A nanobody against a bulb-type lectin domain

A glutamate on one strand of the target met a whole run of the nanobody's CDR2 loop, contacting both backbone and side chains. The target was a bulb-type lectin domain-containing protein from Actinomycetes, possibly just one domain of it. All structures and binding effects here were computed, and none was measured.

Target sequence: MFKVHRSMAVAVAAVTLALGGMTAGGAQAAMVAQTEQSATVIQAAPEAQLRGDLILHAEDPANILEQNEAWVSPNGRASLIMQGDGNLVLYCDGEPVWQARDVWPNGYVAVFQSDGNFVVYDIDGNPIWASNTAGQGAYLAVQNDCNVVIYDRNGVPIWHTNTAS

Starting nanobody: QVQLVESGGGLVQAGGSLRLSCAASGSISNALLAGWYRQAPGKQRELVAAIFSRGSTNYADSVKGRFTISRDNAKNTVYLQMNSLKPGDTAVYYCNLKYLEGSDLQAYWGQGTQVTVSS

Numbering ran sequentially along each chain, without an antibody scheme. The glutamate was target E66. Nearby, target I123 lay against binder L33, L47, A50 and F52, while CDR3 reached target Q113, Y121, D124 and G125. Every swap was made in the binder, and each mutant was compared with the working design, the best so far, which was initially the starting nanobody.

With L100→V in CDR3, predicted binding was reduced. The leucine had rested against target Q113 and Y121, and the mutant could not be placed reliably. Valine is shorter and branches nearer the backbone, so it probably reached that surface less well. L100 stayed.

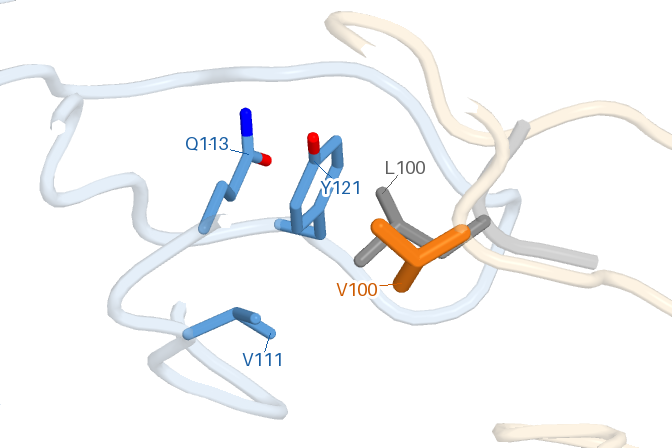
L100→V beside target V111, Q113 and Y121, with the old side chain gray, the new one orange and target residues blue. Throughout, dashed lines are the polar contacts of just the one model drawn; the discussion ignores those that don't recur across predictions.

L33→K in CDR1 and R54→S in CDR2 together made the modelled interaction much weaker, leaving its geometry uncertain. Lysine put a charge where leucine had met the nonpolar target I123, and serine could not reproduce the arginine's salt bridge to target E69. Either swap could have been responsible, and neither was kept.

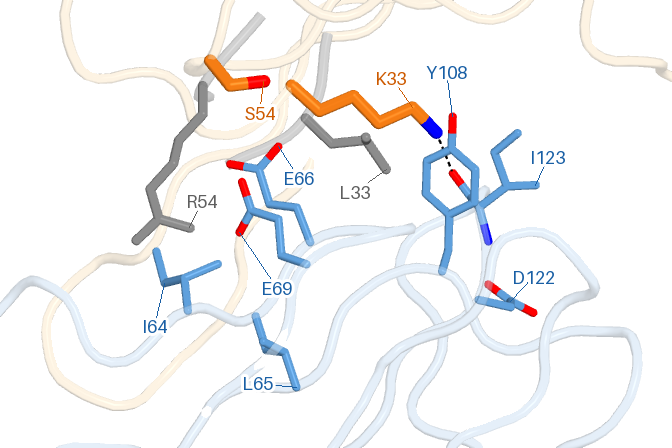
R54→S and L33→K among target I64, E66, E69, Y108 and I123.

The CDR2 mutant S56→K was far less likely to bind, by the model, and was dropped. The serine had only grazed target E66 and Q67. A lysine near a glutamate might seem attractive, but its length may have disturbed the loop's close approach. With no dependable structure, the cause remained open.

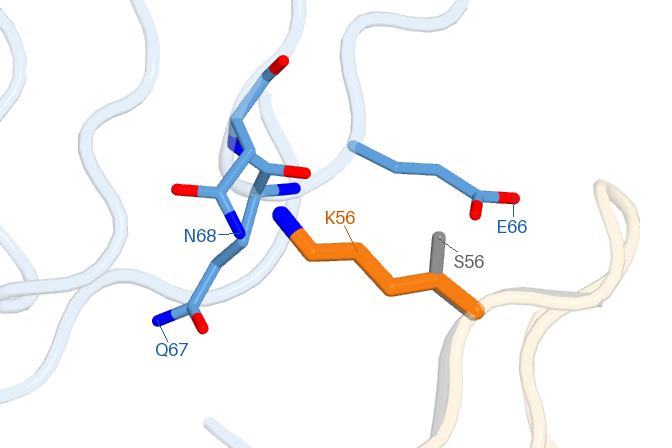
S56→K, laid onto the earlier design's pose, near target E66, Q67 and N68.

R54→A was computed to be strongly unfavorable, and the arginine was retained. It had lain along target I42, I64 and E66, hydrogen-bonded to the backbone of target A62 and I64, and paired with target E69. The mutant had no clear binding position, plausibly because a methyl group offered neither that reach nor that charge.

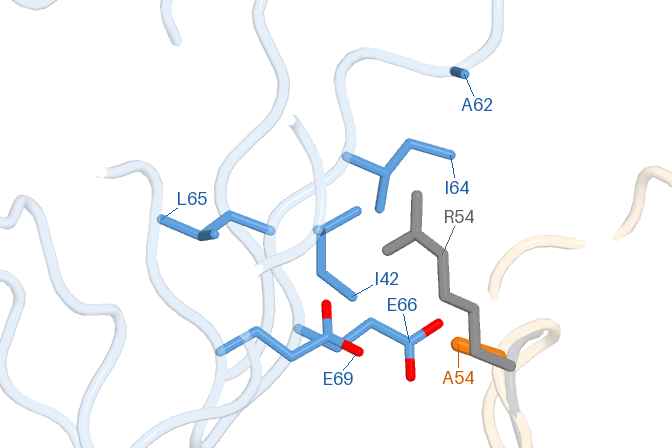
R54→A, laid onto the earlier design's pose, with target I42, A62, I64, E66 and E69.

The CDR2 pair G55→S and S56→A was inferior by the score and was set aside. Both original residues had brushed target E66, and the new arrangement was unresolved. Losing glycine may have strained the turn, or losing the hydroxyl at 56 may have removed a potential partner for the glutamate.

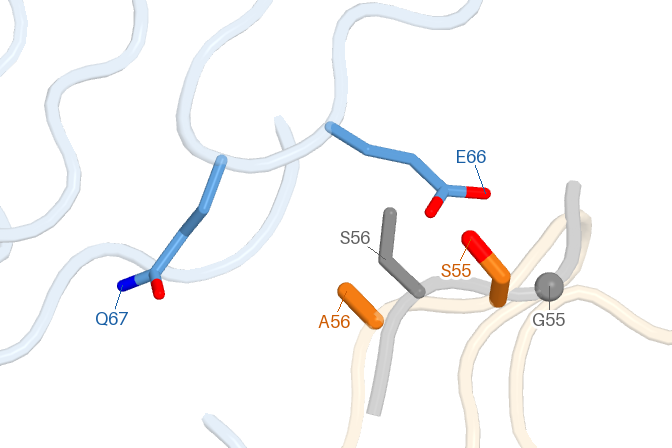
G55→S and S56→A next to target E66 and Q67.

Predicted binding fell sharply with L32→Y and L33→M in CDR1, so both leucines remained. L32 had sat against target I64 and V109, and L33 against target I123. A bulky phenol and a longer, flexible chain may have fitted these aliphatic surfaces poorly, although the model settled on no arrangement that could show it.

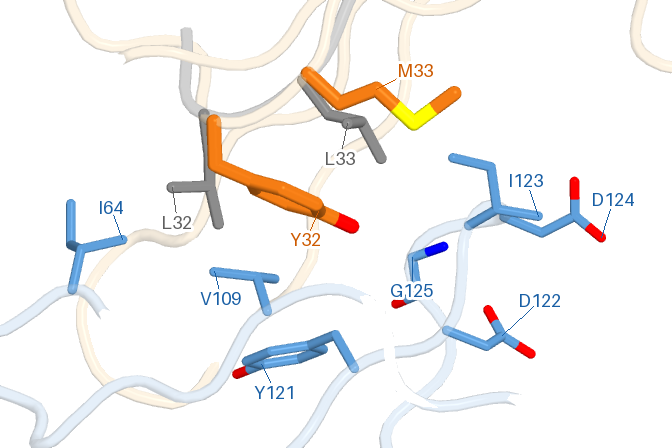
L32→Y and L33→M, laid onto the earlier design's pose, near target I64, V109, Y121 and I123.

On its own, L32→Y also weakened the modelled interaction, though less severely, and was not kept. Its placement was again doubtful. The patch formed by target I64 and V109 seemed to suit a compact leucine better than a polar-tipped ring, and the milder loss suggested that L33→M had added a cost in the double mutant.

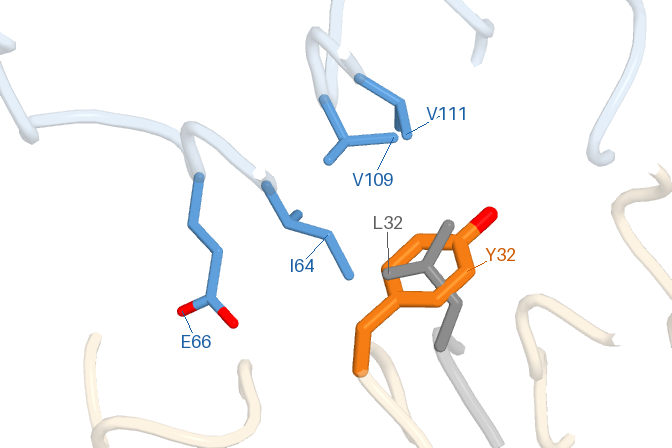
L32→Y facing target I64, E66, V109 and V111.

A mutant carrying N58→L in CDR2 and S103→H in CDR3 was less likely to bind, by the model. Leucine could not make the asparagine's hydrogen bond to target Y108, and histidine added bulk where serine had skimmed target Q113, D115 and Y121. No trustworthy complex emerged to separate these effects, and both swaps were discarded.

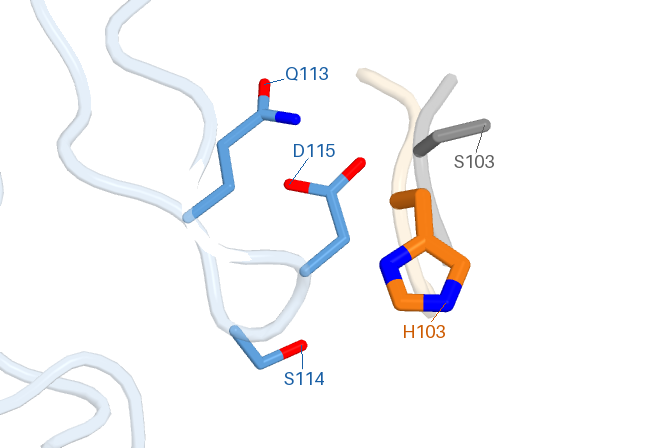
S103→H beside target Q113, S114 and D115.

S103→W alone greatly reduced predicted binding, and the working design was left as it was. The model could not locate this mutant with any certainty. Like the histidine mutant, it had a ring in place of a small residue at the polar edge around target Q113 and D115, which suggested limited room there.

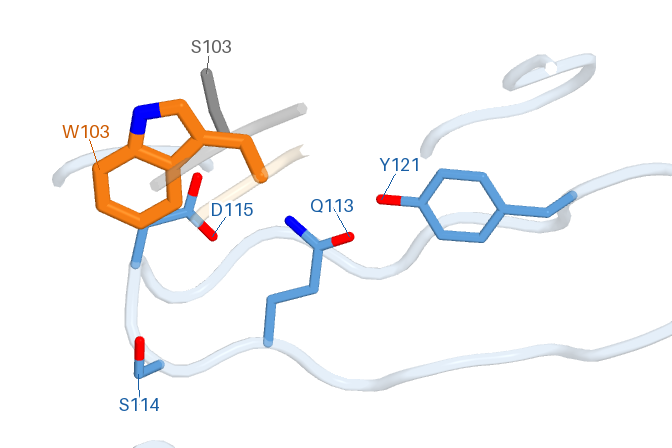
S103→W with target Q113, S114, D115 and Y121.

Combining L33→H with R54→F proved far inferior by the score, and neither swap went forward. Histidine brought polarity to the contact with target I123. Phenylalanine kept bulk at 54 but could neither pair with target E69 nor donate side-chain hydrogen bonds. Both were plausible costs, but the predicted complex was too uncertain to distinguish them.

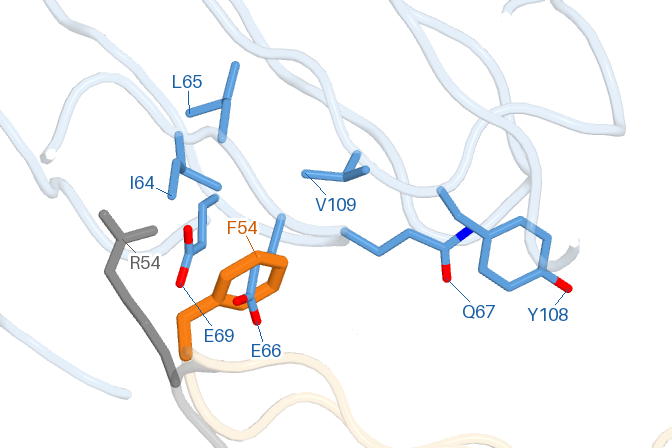
R54→F, laid onto the earlier design's pose, near target I64, E66, E69 and Y108.

After F52→R in CDR2, the modelled interaction was much weaker and had no well-defined orientation. The phenyl ring had nestled among target E66, Y108, V109 and I123. Burying a charge in this largely nonpolar setting probably cost more than the nearby glutamate could repay. F52 stayed.

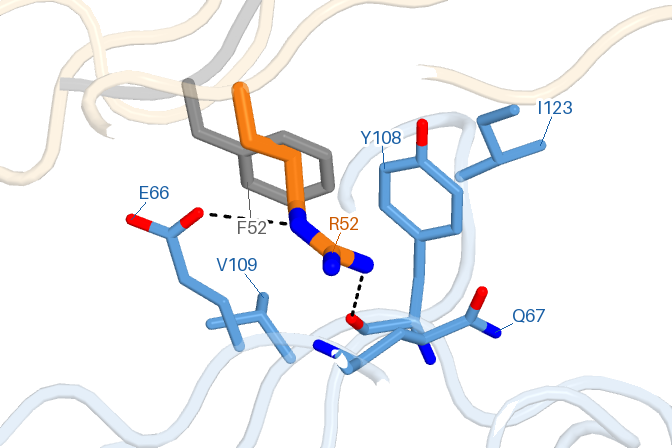
F52→R among target E66, Y108, V109 and I123.

L33→I with S103→G greatly improved predicted binding, and this mutant became the working design. The isoleucine only lightly touched target D122, I123 and G125, whereas the leucine had packed against I123. The glycine formed a backbone hydrogen bond to target Q113, perhaps because losing the side chain let CDR3 settle closer. Elsewhere, binder S56 gained a backbone hydrogen bond to target E66, and binder N58 lost its bond to target Y108. Neither swap was tested alone, so the gain belonged to the pair.

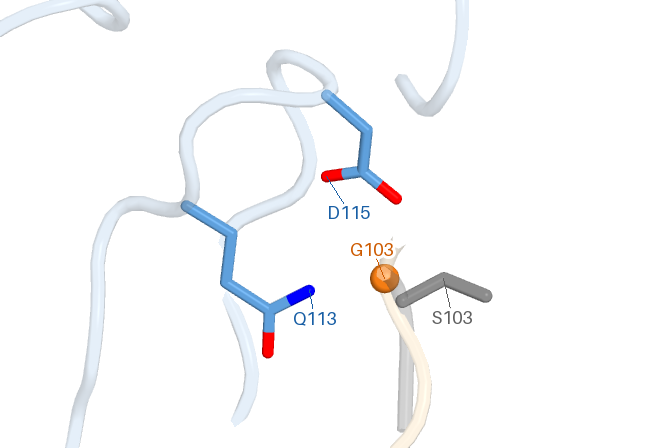
S103→G beside target Q113 and D115.

Adding L105→M in CDR3 made the modelled interaction stronger, and the swap joined the working design. Methionine lay on target Y121 and G125 just as leucine had, while binder G103 lost its hydrogen bond to target Q113. A flexible, sulfur-bearing chain may have fitted the aromatic ring better, but the contacts themselves did not explain the gain.

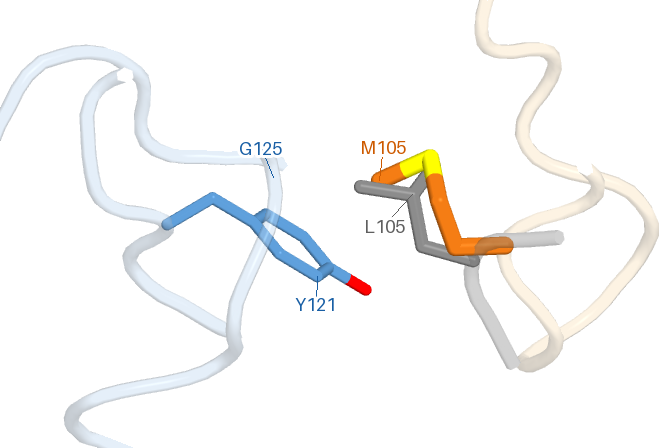
L105→M against target Y121 and G125.

F52→M, together with the reversal M105→L, was computed to be unfavorable, and the working design stood. M52 still met target E66, Y108 and V109 but no longer I123, while L105 kept the same partners. Binder I33 and N58 gained contacts with target Y108, and binder R54 gained a salt bridge to target E66. However, binder L32 left target V111, R54 stopped packing on target I64, and binder S53 lost its backbone bond to target E66. Since leucine at 105 had already compared less well, the decline could not be pinned on F52→M.

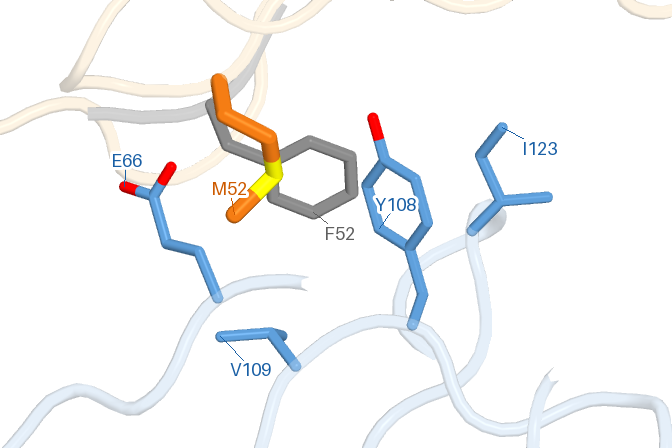
F52→M among target E66, Y108, V109 and I123.

With I33→V in CDR1 and G102→T in CDR3, the nanobody was much less likely to bind, by the model, and neither swap was adopted. I33 had made light contact around target I123, and G102 near target S114 and D115, but neither replacement touched the target consistently. Binder L32 lost target V111 and binder L100 lost target Y121, although binder N58 regained its bond to target Y108. A shorter side chain at 33 or a stiffer CDR3 could each have shifted the fit.

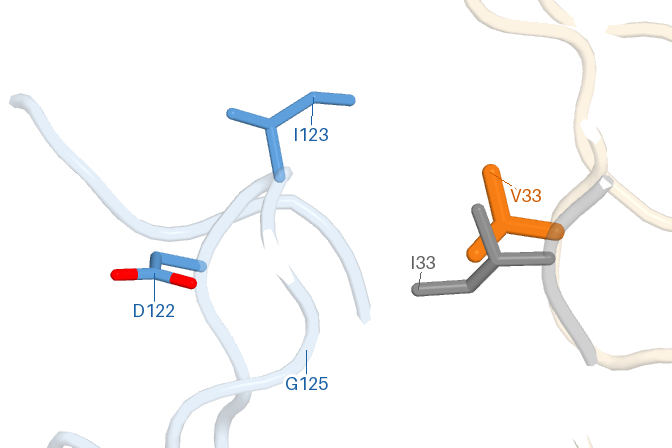
I33→V near target D122, I123 and G125.

The best design overall carried L33→I, S103→G and L105→M. Its predicted binding was far better than that of the starting nanobody, and its interface was modelled with confidence.

Final nanobody: QVQLVESGGGLVQAGGSLRLSCAASGSISNALIAGWYRQAPGKQRELVAAIFSRGSTNYADSVKGRFTISRDNAKNTVYLQMNSLKPGDTAVYYCNLKYLEGGDMQAYWGQGTQVTVSS

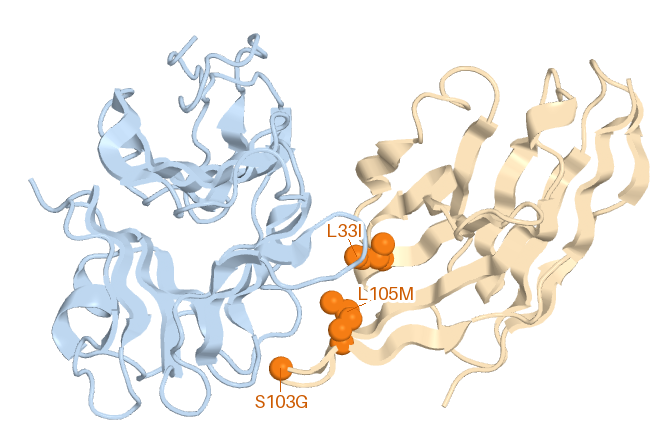
The whole final complex, with the target pale blue, the binder pale orange and the side chains that differ from the start as orange spheres.

The predictions favored a polar grip from CDR2 beside close nonpolar packing. Small hydroxyl-bearing residues at binder 53 and 56 hydrogen-bonded to target E66, while arginine at 54 reached target E69 and the backbone of I64. Phenylalanine at 52 covered target Y108, V109 and I123, and leucine at 32 suited target I64, V109 and V111. Binder L47, A50 and N58 also closed around target I123, and binder Y37 and K98 met target D124, though of these only N58 was varied.

In CDR3, the model preferred leucine at 100 and methionine at 105 against target Y121. Glycine at 103 and isoleucine at 33 were favored as a pair. The predictions argued against removing the arginine at 54, placing long positive side chains at 52 or 56, shortening 100, or putting large rings at 32 or 103. More tentatively, because it was replaced only alongside other swaps, they favored leaving glycine at 55 and at 102.